# Tuning a nanobody against PI3K-C2α

The target is a segment of human PI3K-C2α, a lipid kinase (phosphatidylinositol 4-phosphate 3-kinase C2 domain-containing subunit alpha). The site spans strands bearing aromatic and basic side chains, nearby loops and a charged helical stretch near the C-terminus.

Target sequence: SNADEPILSFSPKTYSFRQDGRIKEVSVFTYHKKYNPDKHYIYVVRILREGQIEPSFVFRTFDEFQELHNKLSIIFPLWKLPGFPNRMVLGRTHIKDVAAKRKIELNSYLQSLMNASTDVAECDLVCTFFHPLLRDEKAEGIA

Starting nanobody: EVQLVESGGGLVQAGGSLRLSCVASGIISSLNWMAWYRQPPGNERDWVATIHNTSGNYADSVKGRFTVSRDNAKNTLYLQMNSLEPEDTATYYCWDMVRDIWGQGTLVTVSS

A model of the two together, with the target as the first chain:
Amino acid sequence: SNADEPILSFSPKTYSFRQDGRIKEVSVFTYHKKYNPDKHYIYVVRILREGQIEPSFVFRTFDEFQELHNKLSIIFPLWKLPGFPNRMVLGRTHIKDVAAKRKIELNSYLQSLMNASTDVAECDLVCTFFHPLLRDEKAEGIA
Amino acid sequence: EVQLVESGGGLVQAGGSLRLSCVASGIISSLNWMAWYRQPPGNERDWVATIHNTSGNYADSVKGRFTVSRDNAKNTLYLQMNSLEPEDTATYYCWDMVRDIWGQGTLVTVSS
């Protein structure tokens, strides 16, 4: 693999499940409102790895999930990926209703992704998406 | 089973200080992710502060005025609130993120 170049724009490098440990459970646990730079929502991803008693958390925006999906589509062009939630919000004006629906849809997306074939579910791109960033370890993603 | 009980809320004049406590039943030293949220009257619950291990992080609106800390010997999470403003008026909740358990809340009212 090319460990010198990050495969997700928001990650400092590429990670593997050999190093991080396999994921036993994952979910989009909840979401939080942020105001900087603009009003938006960030999603709280709960991760329980094999051999761990307590879960850990990472914080990802909708755009970061979208990036994961888009890049998986490039790497696995012949593989049937889970459907990804629609970015466009038509006929709705309440941003919190969008966030609540997206939380459910992104959780369903992650369940489908982690149940895909091992080649897909355990690729470095997926591992890197769940790897804690410095902002996650300091809980800066909530801010 | 872990239960959380907040205390320390009350009525205070603007510019004043309060210290909120959140007492956890059980072994708090195994709880790595704790947070404070607040719900202003008629609004949704907003994030205030998170503590992970020894590192605290804060909402922009409270940064420099509020401090989160933990006393493992007492199974207690604290929120020190200084330079209080009327906009800080809310019910304050502590949250155990690992177990998804919330306390009952404690009301803080800041008068002008």
């Amino acid at each position: 693999s090319n460990a010198d170049e990050p495969i997700l724009s928001f990650s400092p490098k590429t990670y593997s499940f050999r190093q991080d440990g396999r994921i036993k459970e994952v979910s989009v646990f909840t979401y939080h409102k942020k105001y900087n730079p603009d009003k938006h929502y960030i999603y709280v991803v709960r991760i329980l790895r094999e051999g761990q008693i307590e879960p850990s958390f990472v914080f990802r925006t909708f755009d970061e999930f979208q990036e994961l999906h888009n890049k998986l589509s490039i790497i696995f062009p012949l593989w049937k990926l889970p459907g990804f939630p629609n970015r466009m919000v038509l006929g709705r004006t309440h941003i919190k209703d969008v966030a609540a629906k997206r939380k459910i849809e992104l959780n369903s997306y992650l369940q489908s992704l982690m149940n895909a074939s091992t080649d897909v579910a355990e690729c470095d791109l997926v591992c890197t998406f769940f790897h804690p960033l410095l902002r996650d370890e300091k809980a800066e993603g909530i801010a | 089973e872990v239960q959380l009980v907040e205390s320390g809320g009350g009525l205070v004049q603007a510019g004043g200080s309060l210290r909120l406590s959140c007492v956890a039943s059980g072994i708090i030293s195994s709880l790595n992710w704790m947070a404070w949220y607040r719900q202003p009257p008629g609004n949704e619950r907003d994030w205030v502060a998170t503590i992970h291990n020894t590192s605290g992080n804060y909402a922009d609106s409270v940064k420099g005025r509020f401090t989160v800390s933990r006393d493992n010997a007492k199974n207690t999470l604290y929120l020190q609130m200084n330079s209080l403003e009327p906009e800080d008026t809310a019910t304050y909740y502590c949250w155990d993120m690992v177990r998804d358990i919330w306390g009952q809340g404690t009301l803080v009212t800041v008068s002008s």

All structures and outcomes here are computed, not measured. Numbering runs sequentially along each chain rather than following an antibody scheme. Mutations are always in the nanobody, and each variant is compared with the running best, initially the starting design.

## 1. S30→E + Y58→W + M97→L

S30→E + Y58→W + M97→L is expected to weaken binding greatly. In the starting design, M97 in CDR3 rests against target F57, S30 in CDR1 grazes target E54, and Y58 in CDR2 has no stable partner. The variant cannot be placed reliably, so its contacts are unknown. Glutamate might repel E54, and branched leucine may fit less easily than flexible methionine.

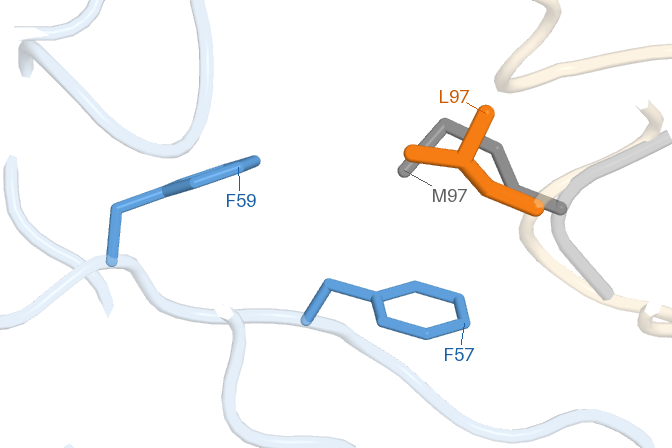
M97→L near target F57 and F59, with the old side chain gray, the new one orange and target residues blue. Dashes in these pictures mark polar contacts in a single prediction; some don't hold up in repeat predictions, and the text doesn't count them.

## 2. L31→F + N32→L + N57→M

Swap in L31→F + N32→L + N57→M and the nanobody ends up a weaker predicted binder, with an uncertain position. Its L31 makes no lasting contact, but N32 in CDR1 hydrogen-bonds to target E54, and N57 in CDR2 to the backbone of target A139. Hydrophobic replacements cannot donate those bonds, a plausible cost.

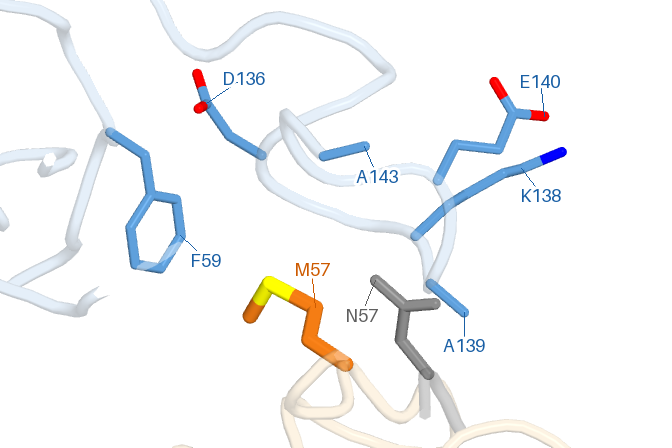
N57→M near target K138, A139 and E140.

## 3. N57→D + V98→L

The N57→D + V98→L variant is thought to be far less able to bind, and it has no dependable bound structure. Aspartate lacks the amide donor of N57 and would put negative charge beside target E140. In CDR3, leucine may also reshape the fit that V98 has with target E54 and P55.

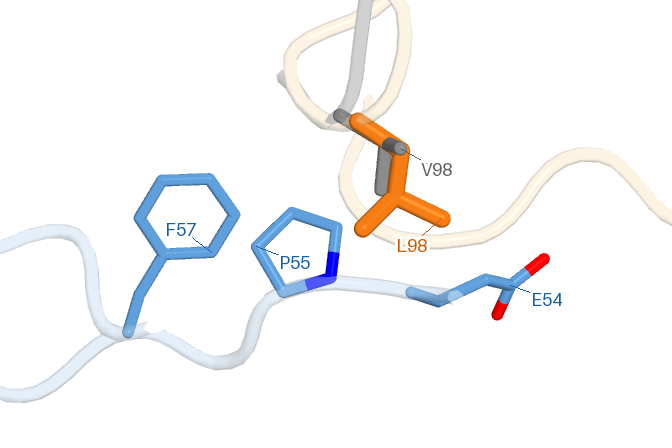
V98→L near target E54, P55 and F57.

## 4. S30→A + T50→I + M97→F

S30→A + T50→I + M97→F is expected to weaken binding sharply. The binder's S30 is peripheral, whereas T50 in CDR2 lies against target A139 and M97 against target F57. Both replacements there are bulkier, so crowding is possible, though no trustworthy complex emerges to show it.

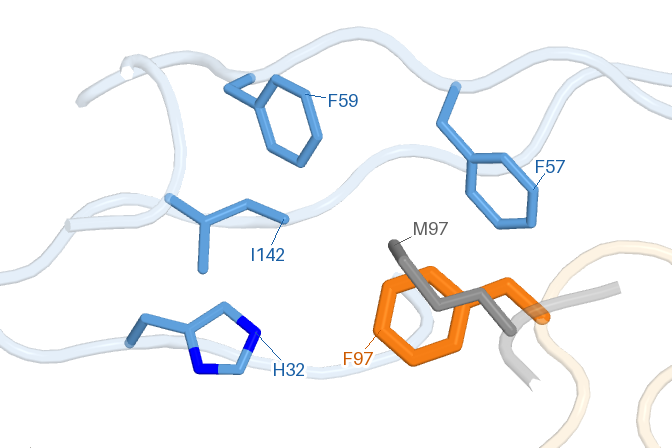
M97→F near target H32, F57 and F59.

## 5. N32→K + W33→M

With N32→K + W33→M, the nanobody ends up a much weaker predicted binder, and its placement is unclear. Lysine could in principle pair with target E54, the partner of N32. However, W33 in CDR1 spans target F57, F59 and A139, and methionine probably cannot cover as much surface.

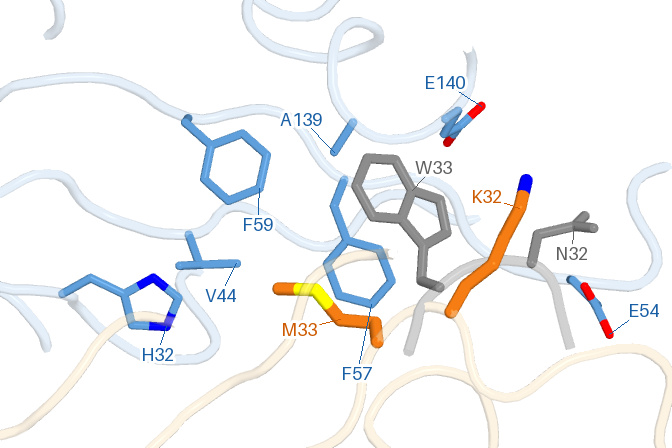
N32→K + W33→M near target E54, F57, F59 and A139.

## 6. H52→Y + Y58→N + V98→Q

The H52→Y + Y58→N + V98→Q variant is thought to bind far less well, and it settles into no clear orientation. H52 in CDR2 hydrogen-bonds to the backbone of target E137, where tyrosine may be too large. Glutamine makes the contact with target P55 more polar, while the binder's Y58 has no regular contact to lose.

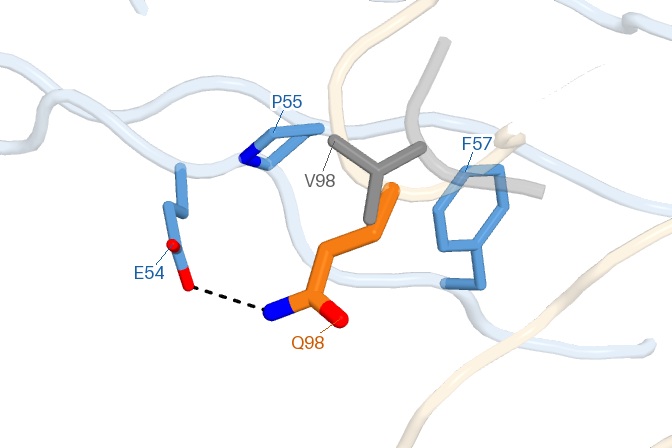
V98→Q near target E54, P55 and F57.

## 7. L31→I + W33→Y + Y58→S

L31→I + W33→Y + Y58→S is expected to weaken binding severely, leaving the geometry unresolved. Of these binder residues, only W33 consistently touches the target. Both of its substitutes accompany losses, which suggests that target F57 and F59 prefer the full indole, although neither is tested alone.

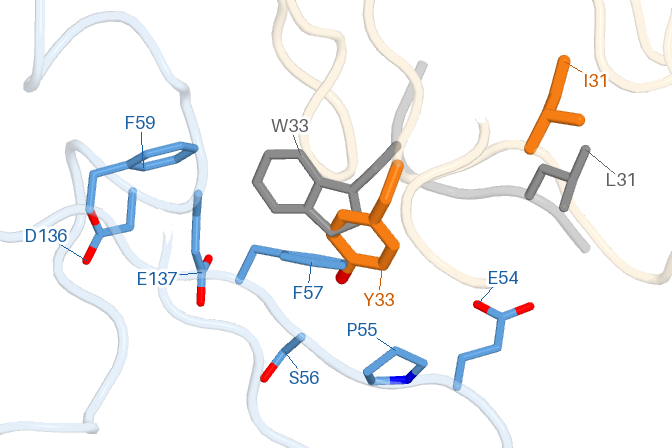
L31→I + W33→Y near target E54, F57 and F59.

## 8. G56→A + V98→I

Swap in G56→A + V98→I and the nanobody ends up a stronger predicted binder. Its I98 keeps the valine's contacts with target E54 and P55, retaining beta branching while adding a little hydrophobic surface. Position 56 in CDR2 stays free of lasting contact, though alanine may stiffen the loop. Framework D60 gains a hydrogen bond to the backbone of target Y35. Credit cannot be divided, and both mutations enter the running best.

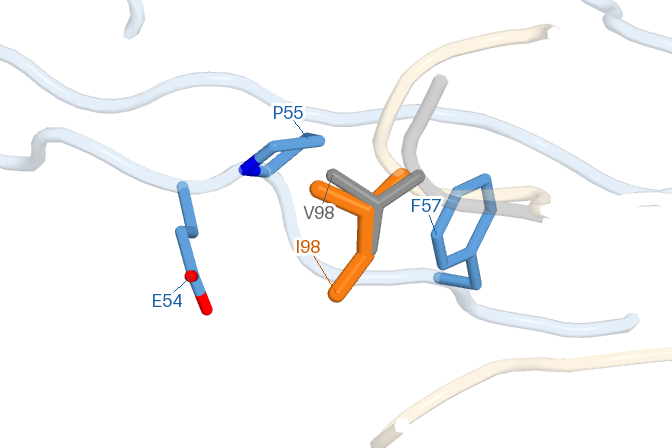
V98→I near target E54, P55 and F57.

## 9. H52→R + D100→E

The H52→R + D100→E variant is thought to be much less able to bind, with no convincing docked arrangement. Arginine sounds attractive near target E137, but may be too long to occupy the histidine's place against it. Glutamate could also disturb the contact between D100 in CDR3 and target F29.

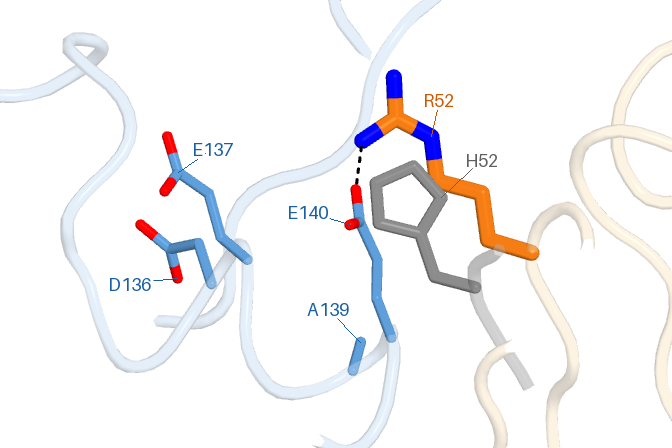
H52→R near target D136, E137, A139 and E140.

## 10. S55→G + D100→N

S55→G + D100→N is expected to weaken binding substantially. In the running best, S55 in CDR2 leans on target K138, and D100 on target F29. Glycine removes a side chain and asparagine a charge, but without a reliable structure the cause stays open.

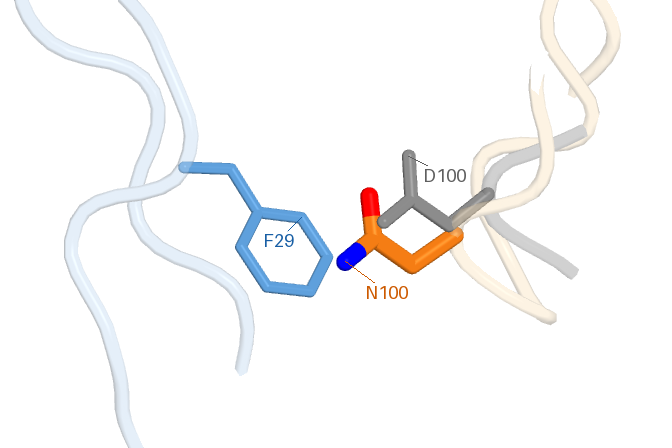
D100→N near target F29.

## 11. N53→R + S55→G + I98→T

Introduce N53→R + S55→G + I98→T and the nanobody ends up a far weaker predicted binder, of uncertain orientation. N53 in CDR2 has no consistent partner, while S55 touches target K138. Threonine keeps the branching of I98 but brings a hydroxyl to the contact with target E54 and P55, perhaps spoiling the packing.

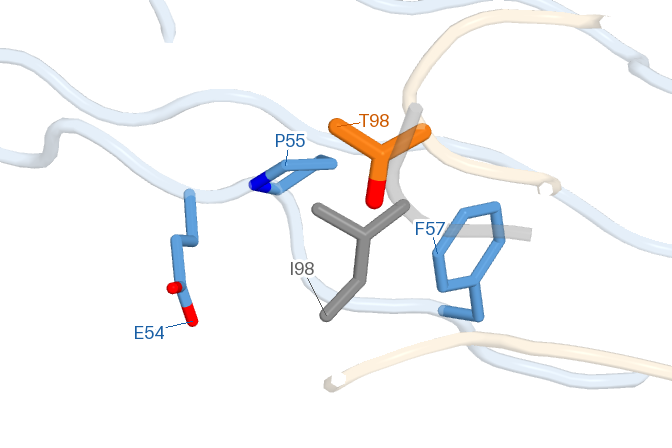
I98→T near target E54, P55 and F57.

## 12. N53→D + I98→T + D100→N

The N53→D + I98→T + D100→N variant is thought to bind much more poorly, and its contacts cannot be read. It again alters the CDR3 residues facing target P55 and F29. Aspartate at binder position 53 also adds negative charge to a loop facing the acidic target E137.

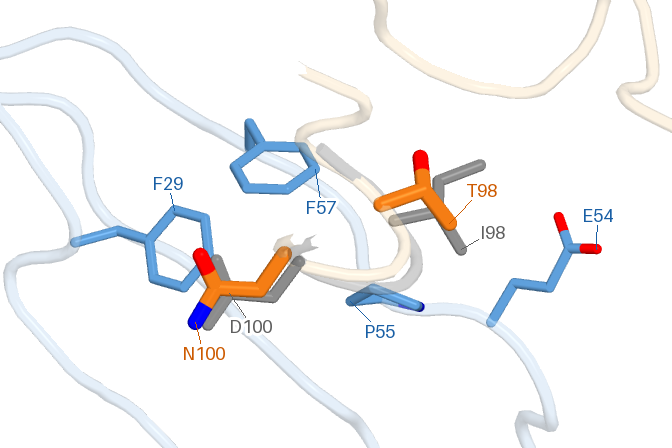
I98→T + D100→N near target F29, E54, P55 and F57.

## 13. H52→G + N53→R + S55→G

H52→G + N53→R + S55→G is expected to improve binding greatly, and all three join the running best. The binder's R53 forms a salt bridge and a backbone-to-backbone hydrogen bond with target E137. G52 gives up the histidine's hydrogen bond, and both glycines only brush the target. Elsewhere, binder W33 reaches target E137, while binder Y37 and T50 hydrogen-bond to target T30 and H32, respectively.

The glycines may let CDR2 lie closer to the helix. N53→R + S55→G also appears in variant 11, so its value apparently depends on removing H52, keeping I98, or both.

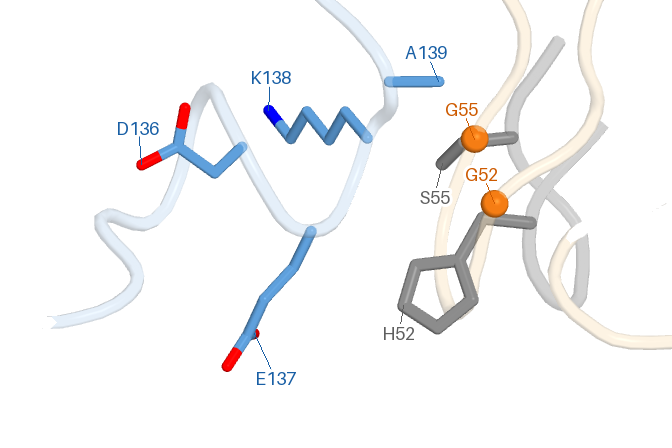
H52→G + S55→G near target D136, E137, K138 and A139.

## 14. G52→I + T54→N + D100→E

With G52→I + T54→N + D100→E, the nanobody ends up a much weaker predicted binder that cannot be positioned with confidence. Isoleucine restores bulk beside target E137 and A139. Asparagine may disrupt the hydrogen bonds from T54 in CDR2 to the E137 backbone, and the side chain facing target F29 is lengthened too.

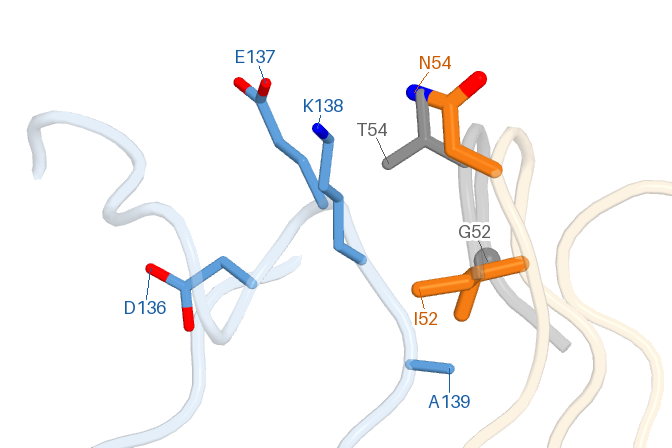
G52→I + T54→N near target D136, E137, K138 and A139.

## 15. S30→V + G55→N

The S30→V + G55→N variant is thought to be far less able to bind, and its complex is poorly defined. Binder S30 has no stable contact, and G55 only skims target E137, K138 and A139, so lost contacts explain little. The loop may now need glycine's small size or backbone freedom.

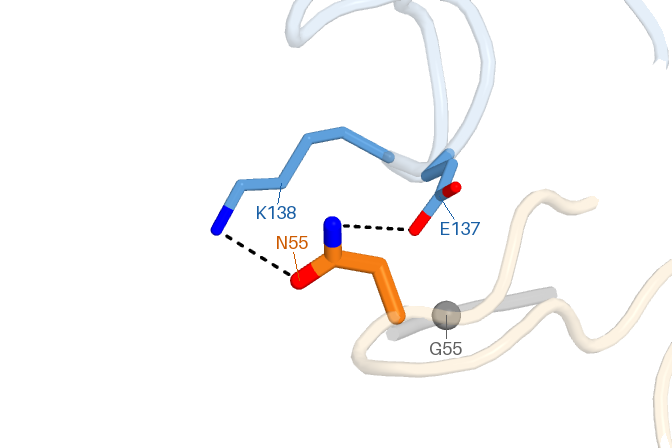
G55→N near target E137 and K138.

## What this target wants

The best design is variant 13, which carries H52→G + N53→R + S55→G + G56→A + V98→I. It has a confidently modelled interface and is predicted to bind far better than the start.

Final nanobody: EVQLVESGGGLVQAGGSLRLSCVASGIISSLNWMAWYRQPPGNERDWVATIGRTGANYADSVKGRFTVSRDNAKNTLYLQMNSLEPEDTATYYCWDMIRDIWGQGTLVTVSS

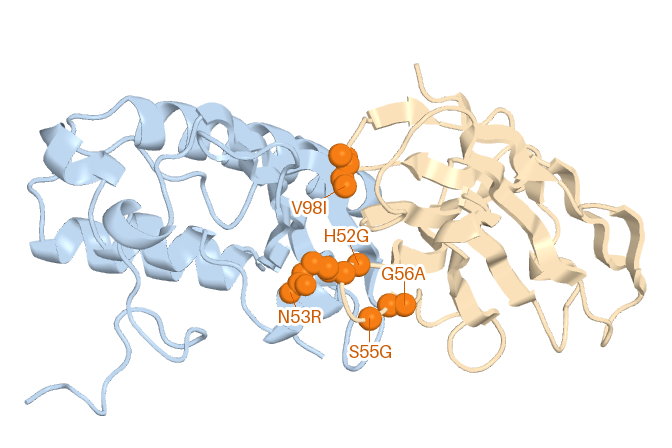
The final complex, with the target pale blue, the binder pale orange and side chains that differ from the start as orange spheres.

The predictions favor hydrophobic cover for the target's exposed rings: binder W33 over F57 and F59, M97 over F29 and F57, W95 against F29, and the beta-branched I98 beside P55.

Along target E137 to E140, they favor a close-fitting CDR2, with glycines at binder positions 52 and 55, a positive R53 opposite E137, and N57 bonded to the A139 backbone. Binder T54 and A56 add backbone hydrogen bonds to target E137 and K138. The framework contributes as well: Y37 bonds to target T30, W47 to target H32, and the acidic D60 to target K34, Y35 and N36.

In the binder, the predictions argue against bulk at 52 or 55, a smaller residue at 33, a polar one at 98, and replacing N57 or D100. Every mutation is tested in combination, so these single-position preferences remain inferences.